# An antibody Fv at the surface of a YdhG-like domain

## The starting complex

The starting design was an antibody Fv that sat across several loops and the adjoining strands of its target, a YdhG-like domain-containing protein from Bacteroidota. All structures and binding outcomes described here were computed predictions of the interface, and none was tested by experiment.

Target sequence: MSSKKVDEFLEKLEHPLKEEMMALRDTIMKVHSEITEDVKWGGPSFYYKGDIATFSLRVKDTLTLVFHQAEGLTSGSVLEPASKGKAYAKFKSLDEVEAKSKELQAVIKQWIQLRDKS

Starting design: VH: QVQLVESGGGVVRPGRSLRLSCAASGFTIKDYNMNWVRQAPGKGLEWVAYISSIRSPTYYRDSVKGRFTISRDDSKNTLYLQMNSLRTEDTAVYYCARDSLGLDEDGNEFELMPVWGLGTTVTVSS VL: DIVMTQSPLSLSVTPGEPASISCRSSQSLFDVYDDNNLDWYLQKPGHSPQLLIYLASKRYSGVPDRFSGSGSGTEYTLKISRVEAEDVGVYYCMQALRLKRTFGQGTKLEIK

A model of the two together, with the target as the first chain:
């Protein structure tokens, strides 16, 4: 439903890491058929029984995926803890997207499991 | 100590070309995202073009796409704006401007644009 | 494009009195870090623009504390608590949410 909004946003988007963002979007959306997307907080945002994560667009040489509520999520090196219970996944190239994709998907599966139990 | 100085402005007829230069000192231009911003006489500020520090992709306002080209020469520490097919609407003072990184209260990076050049005047008239 | 609309477009102020300038954006400038990506510039006569306020409310280095910014989402305000003669010029708001920055029309501040 809101995929049209994300498609329109990306079509007009001018950002040096746009290809990386589009690859990550596909990677995230493949994890579960009930994940939805929208444009919130100035970027593509992903939802499953709560807001998972949103792309930050304000730094042009690093693509940041901001996880809104990272409590209870465990990860290898893909998430950097942040203030107020948030965490970040950062990417600077398509090579990094590919290298981190499995771990990113595991974090999202963990989110889904946590939200299914509540 | 950080400074940007534009040059290459002038008076030209519509349809002609100009190349603007922006010489940087006190920092290395290759490490920064750079902008051109213009101001028509008696009018407000208008962003024109941007070049990224990573892989150097370029972005333009719609009214100049296909006519203007932003570029940099890192060996000369200089930013350029090639302006082709000039129109009377392109008459303006042209500033180059550098993005700088700051940190918010939570330590997150953001970009601001505190460093501007002196400006160079382009007049397009028949 | 994000459209920025300023009011008033001109302002005459007696020295020592307060001034207030409003800026409205066509889209929210609030981002995922809970920051509002709105900057204020002053262009003094004959000079390049100078940064006053970033992230809606933060004073840039060297900016006097009589300048303050506030607002969120789509509505922003720059206030000068006591206008001085050196404050004359044109004030611009600018959105920094997108790579393609856009400016308000400007507010000319004059001394009465």
């Amino acid at each position: 439903m809101s995929s049209k909004k994300v498609d329109e946003f990306l079509e007009k988007l001018e950002h040096p890491l746009k290809e990386e963002m589009m690859a990550l979007r596909d990677t995230i959306m493949k994890v579960h058929s009930e994940i939805t997307e929208d444009v919130k907080w100035g970027g593509p945002s992903f939802y499953y029984k709560g807001d998972i994560a949103t792309f930050s667009l304000r730094v042009k040489d690093t693509l940041t995926l901001v996880f809104h509520q990272a409590e209870g999520l465990t990860s290898g090196s893909v998430l950097e803890p942040a203030s107020k219970g948030k965490a970040y996944a950062k990417f600077k190239s398509l090579d990094e997207v590919e290298a981190k994709s499995k771990e990113l998907q595991a974090v999202i599966k963990q989110w889904i499991q946590l939200r299914d139990k509540s | 100590q950080v400074q940007l100085v534009e040059s290459g402005g002038g008076v030209v007829r519509p349809g002609r070309s100009l190349r603007l230069s922006c010489a940087a000192s006190g920092f290395t231009i290759k490490d920064y995202n750079m902008n051109w911003v213009r101001q028509a006489p008696g009018k407000g500020l208008e962003w024109v073009a941007y070049i990224s520090s990573i892989r150097s992709p370029t972005y333009y306002r719609d009214s100049v796409k296909g006519r203007f080209t932003i570029s940099r020469d890192d060996s000369k520490n200089t930013l350029y704006l090639q302006m082709n097919s000039l129109r009377t609407e392109d008459t303006a003072v042209y500033y180059c401007a550098r993005d700088s990184l700051g940190l918010d209260e939570d330590g997150n990076e953001f970009e601001l644009m505190p460093v501007w050049g002196l400006g160079t005047t382009v007049t397009v008239s028949s | 494009d994000i459209v920025m609309t300023q009011s008033p477009l001109s302002l005459s102020v007696t020295p020592g009195e307060p001034a207030s300038i409003s800026c409205r954006s066509s889209q929210s400038l609030f981002d995922v870090y809970d920051d509002n990506n709105l900057d204020w510039y002053l262009q003094k006569p004959g000079h390049s623009p100078q940064l006053l306020i970033y992230l809606a409310s933060k004073r840039y280095s060297g900016v006097p504390d009589r300048f303050s910014g506030s607002g969120s989402g789509t509505e922003y305000t720059l206030k000068i608590s006591r206008v001085e003669a050196e404050d004359v010029g044109v004030y611009y708001c600018m959105q920094a949410l997108r790579l393609k920055r856009t400016f308000g029309q400007g507010t000319k501040l004059e001394i009465k």

Residues are numbered sequentially along each chain, without an antibody numbering scheme. At one side of the site, CDR-H2 covered target Glu14, His15 and Pro16. In the middle, target Arg58 formed salt bridges with VH Asp104, VL Asp31 and VL Asp35 and lay against VH Phe110 and VL Tyr33. CDR-L1 also reached target Trp41, Val66 and Lys86, while CDR-H3 met target Val59, Lys60, Lys84 and Tyr88. Each step made one replacement in the running best and was judged against it.

## The edge around target Glu14 and Pro16

The first step put arginine in place of VL Lys100, in CDR-L3, and gave a better predicted binder. The lysine had only grazed target Glu14, whereas the arginine formed a salt bridge with it, probably helped by its longer reach and broad guanidinium group. VH Lys65 gave up its own bridge to that glutamate, and VL Val32 gained a hydrogen bond between its backbone and that of target Trp41. This variant became the running best.

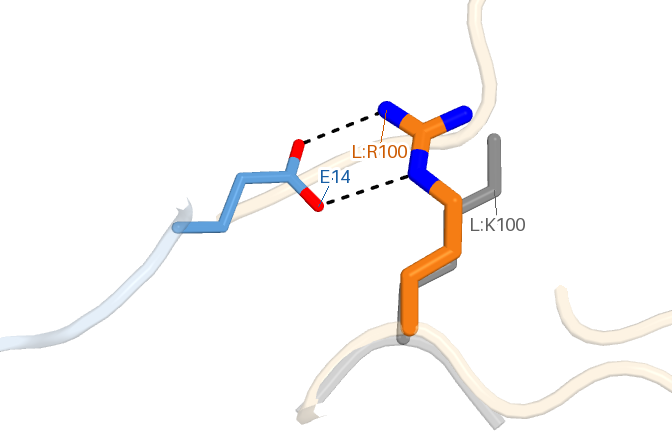
Arginine in place of VL Lys100 beside target Glu14, with the old side chain in gray, the new one in orange and the target in blue. The close-ups each come from a single predicted structure, whose polar contacts are dashed; the text goes by what most predictions agree on, which may be fewer bonds.

With arginine in place of VH Tyr59, in CDR-H2, the design was far less likely to bind, by the model. The tyrosine had rested against target Glu14, His15 and Pro16 and hydrogen-bonded to the His15 backbone. The variant could not be placed reliably on the target, suggesting that a possible charge pair with Glu14 was no substitute for a flat ring fitted to this loop.

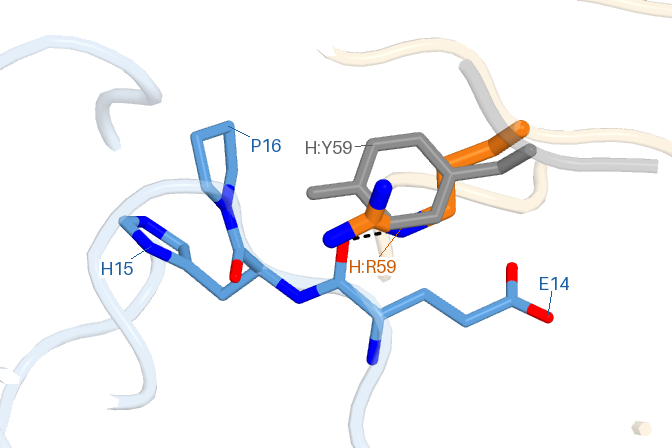
Arginine in place of VH Tyr59, with target Glu14, His15 and Pro16.

Glycine in place of VL Arg100 underperformed in silico. The position lost its salt bridge and made no lasting contact with the target. VH Lys65 paired with target Glu14 again and VH Tyr50 settled against target Lys60, but these gains apparently did not compensate.

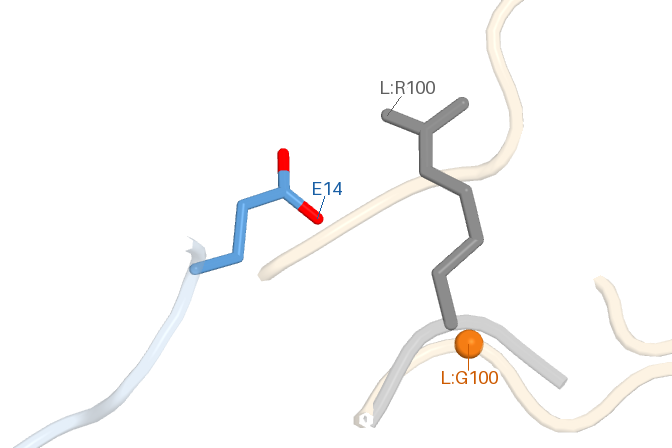
Glycine in place of VL Arg100, with target Glu14.

Serine in place of VL Arg100 was also disfavored by the calculation. It only brushed target Glu14, although VH Asp106 gained a hydrogen bond to target Ser83 elsewhere. Taken together, the residues compared at this position suggested a need for both positive charge and enough reach to engage the glutamate, and the arginine was kept.

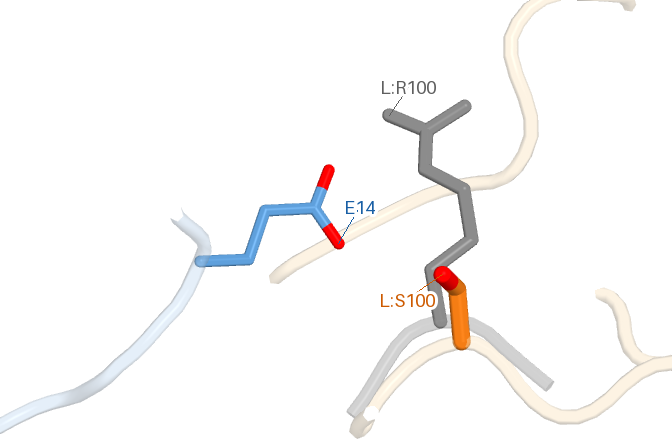
Serine in place of VL Arg100, with target Glu14.

Methionine in place of VH Arg55, in CDR-H2, left predicted binding about the same. The arginine had formed a salt bridge with target Glu20 and a hydrogen bond to the backbone of target Pro16, whereas methionine found no steady partner. The backbone bond between VL Val32 and target Trp41 also disappeared. The arginine's contacts therefore seemed to add little, perhaps because water competes well for polar groups at the rim of an interface. The running best retained Arg55.

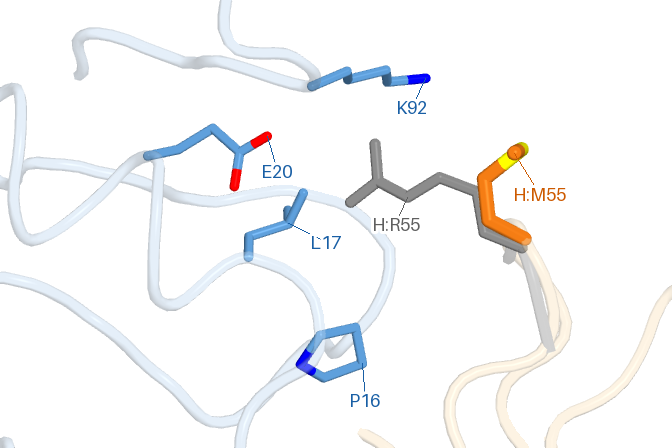
Methionine in place of VH Arg55, with target Pro16, Leu17, Glu20 and Lys92.

## The loop bearing target Arg58, and the VL periphery

Lysine in place of VL Asp31, in CDR-L1, produced a much poorer predicted binder. The aspartate had belonged to the acidic cluster around target Arg58, and no dependable binding arrangement emerged for the variant. Reversing the charge presumably turned a salt bridge into a repulsion at the center of the site.

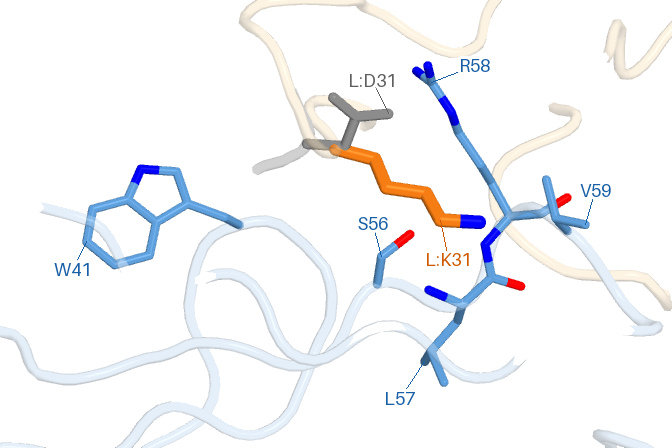
Lysine in place of VL Asp31, laid onto the earlier design's pose, with target Trp41 and Ser56 to Val59.

The next step, serine in place of VL Lys58 in CDR-L2, was favored by the calculation. Neither residue made persistent contact with the target, and elsewhere VH Tyr59 lost its packing against target His15 and Pro16. The contacts thus did not explain the improvement. The serine was carried forward alongside VL Arg100.

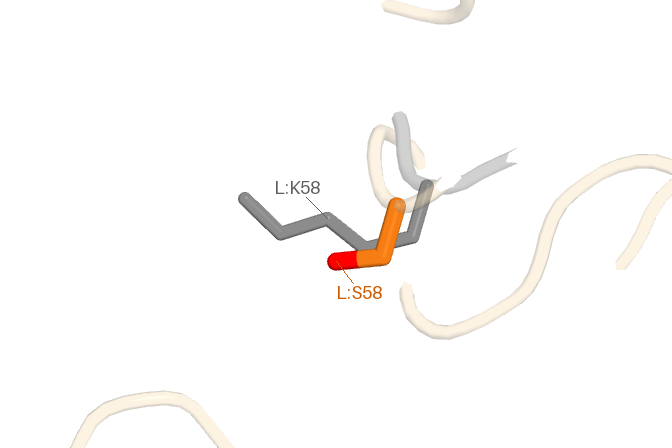
Serine in place of VL Lys58, with no target residue near enough to be drawn.

Valine in place of VH Glu109, in CDR-H3, made binding less likely, by the model. The backbone at this position kept its hydrogen bond to target Arg58, the valine added packing against target Val59, and VH Tyr59 regained its packing with target His15. However, VH Glu111 no longer lay against target Val59 and Lys60. The branched side chain may have gained its contact at the expense of the neighboring loop's fit.

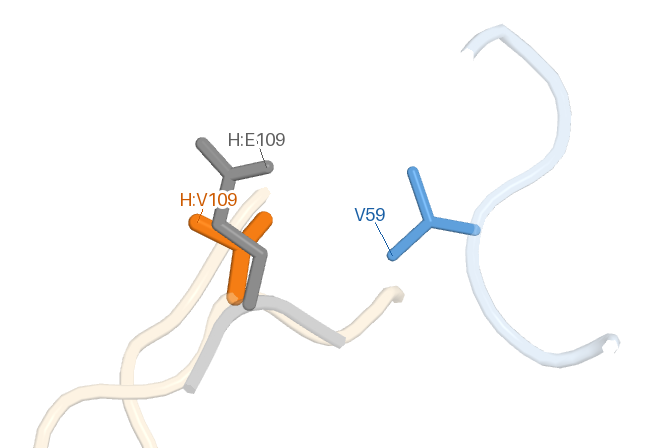
Valine in place of VH Glu109, with target Val59.

A variant with tryptophan in place of VL Asn37, in CDR-L1, underperformed by a wide margin in silico. The asparagine had scarcely reached target Arg58, while the indole pressed against it, and VL Val32 gained packing with target Trp41. Yet VL Tyr33 lost its hydrogen bond to target Ser56, and VH Ile54 came away from target Pro16. A likely reading was that the space around Arg58 could not take a bulky ring without disturbing existing interactions.

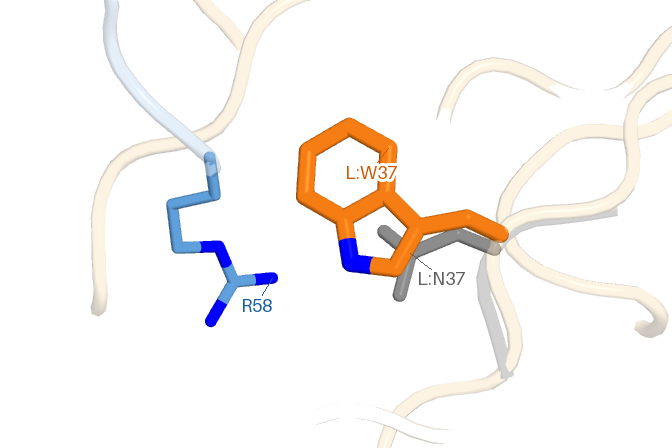
Tryptophan in place of VL Asn37, with target Arg58.

## The contacts near target Val59 and Tyr88

With valine in place of VH Glu111, in CDR-H3, the design outperformed the running best in silico. The glutamate had lain along target Val59 and Lys60 and hydrogen-bonded to the Lys60 backbone, whereas the valine only skimmed Val59. VH Ile54 now packed against both residues and left target Leu17, VH Arg55 moved its hydrogen bond from the backbone of target Pro16 to that of Lys92, and VL Leu99 lost contact with target Lys60. The benefit may have come from this resettling, or from no longer having to strip water from a carboxylate. The valine joined the running best.

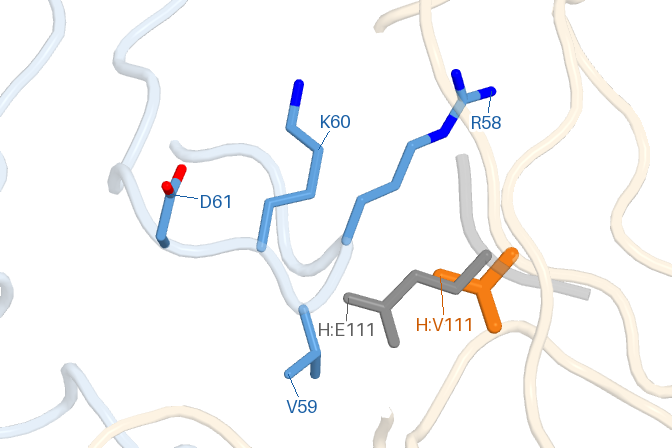
Valine in place of VH Glu111, with target Arg58, Val59, Lys60 and Asp61.

Isoleucine in place of VL Leu99, in CDR-L3, gave a poorer predicted binder. Leucine had touched both target Glu14 and Val59, but its isomer kept only Val59. The salt bridges from VH Asp104 to target Arg58 and from VH Asp106 to target Lys84 were lost, although Asp106 gained a hydrogen bond to target Ser83. Branching closer to the backbone may have altered the fit enough to affect CDR-H3.

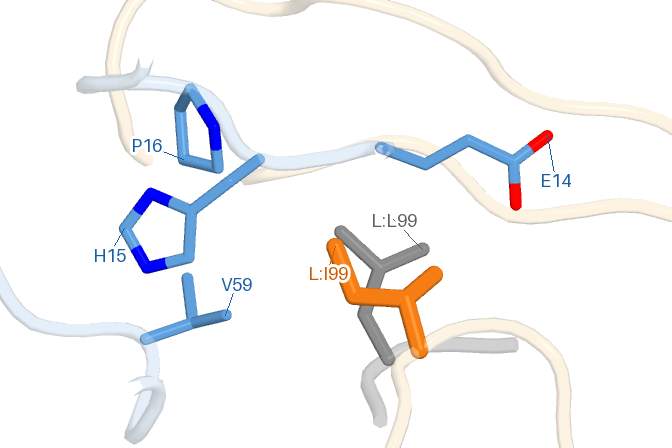
Isoleucine in place of VL Leu99, with target Glu14, His15, Pro16 and Val59.

Aspartate in place of VH Asn108, in CDR-H3, was neither favored nor disfavored by the calculation. Both residues lay against target Tyr88 and hydrogen-bonded to it, which suggested that size and hydrogen bonding mattered more here than charge. The asparagine stayed.

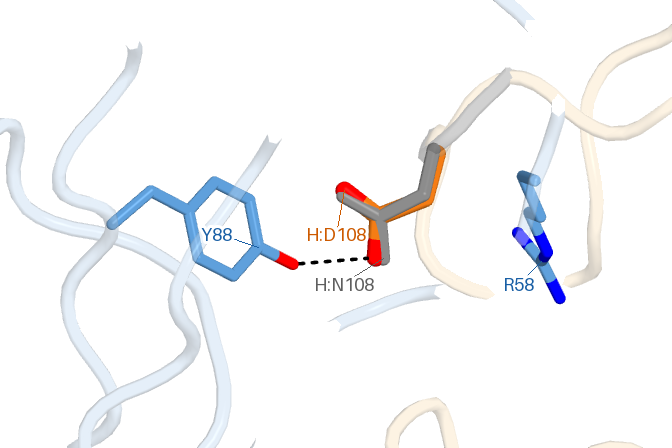
Aspartate in place of VH Asn108, with target Arg58 and Tyr88.

## The aromatic residues of CDR-L1

Proline in place of VL Phe30 was strongly disfavored by the calculation. The phenylalanine had rested on target Trp41, and the variant's position on the target was left uncertain. Proline both removed the aromatic pairing and restricted the backbone next to VL Asp31, so either effect could have been responsible.

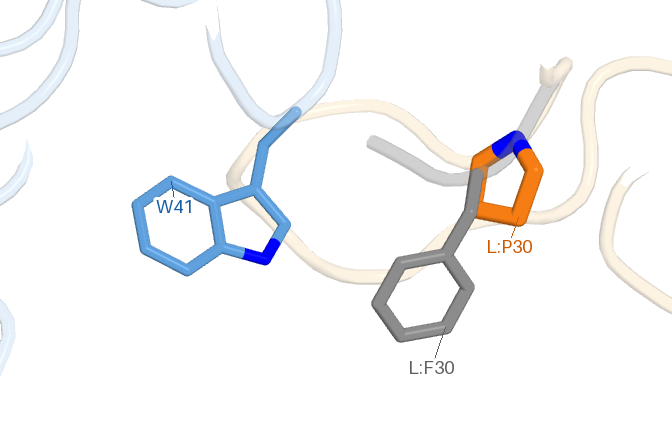
Proline in place of VL Phe30, laid onto the earlier design's pose, with target Trp41.

Putting aspartate in place of VL Tyr33 made the Fv much less likely to bind, by the model. The tyrosine had fitted among target Ser56, Arg58, Val66 and Tyr88 while hydrogen-bonding to Ser56, and no trustworthy complex was obtained for the variant. A short carboxylate probably could not fill this partly nonpolar space, even with a positive charge nearby.

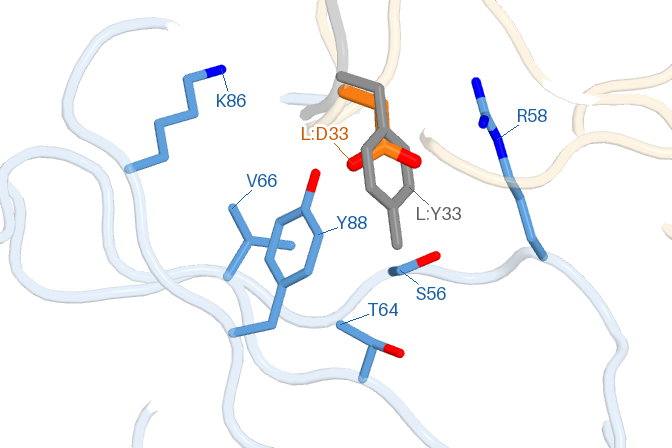
Aspartate in place of VL Tyr33, laid onto the earlier design's pose, with target residues including Ser56, Arg58, Val66 and Tyr88.

## The interface as a whole

The best design overall carried arginine in place of VL Lys100, serine in place of VL Lys58 and valine in place of VH Glu111. It was a far better predicted binder than the start, and its interface was modeled with confidence.

Best design: VH: QVQLVESGGGVVRPGRSLRLSCAASGFTIKDYNMNWVRQAPGKGLEWVAYISSIRSPTYYRDSVKGRFTISRDDSKNTLYLQMNSLRTEDTAVYYCARDSLGLDEDGNEFVLMPVWGLGTTVTVSS VL: DIVMTQSPLSLSVTPGEPASISCRSSQSLFDVYDDNNLDWYLQKPGHSPQLLIYLASSRYSGVPDRFSGSGSGTEYTLKISRVEAEDVGVYYCMQALRLRRTFGQGTKLEIK

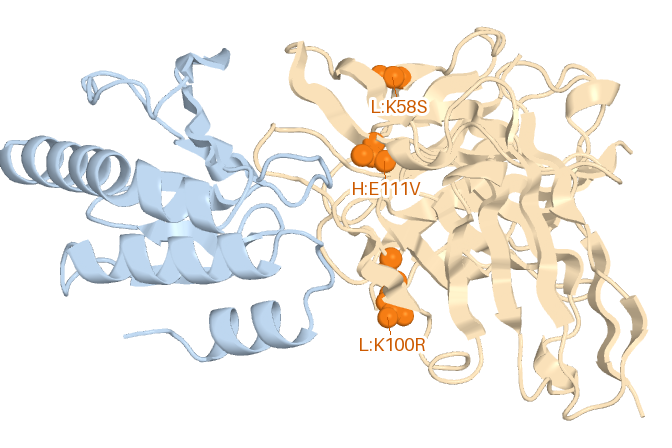
The whole complex, with the target in pale blue, the binder in pale orange and the side chains that differ from the start as orange spheres.

The predictions favored a binder that met this largely basic surface with acidic side chains: VL Asp31, VL Asp35 and VH Asp104 around target Arg58, VH Asp106 at target Lys84, and VL Asp34 at target Lys86, although only Asp31 was varied. They also favored aromatic rings, with VL Phe30 on target Trp41, VL Tyr33 between target Ser56 and Tyr88, and VH Tyr59 along target Glu14 and His15. Arginine at VL 100 was the preferred partner for target Glu14. Leucine was preferred at VL 99, valine at VH 111 and, for unclear reasons, serine at VL 58, while VH 55 tolerated methionine and VH 108 aspartate.

The changes to avoid, by the model, were trading those rings for charged residues or proline, bringing positive charge or great bulk up to target Arg58, shortening VL Arg100, and placing isoleucine at VL 99 or valine at VH 109.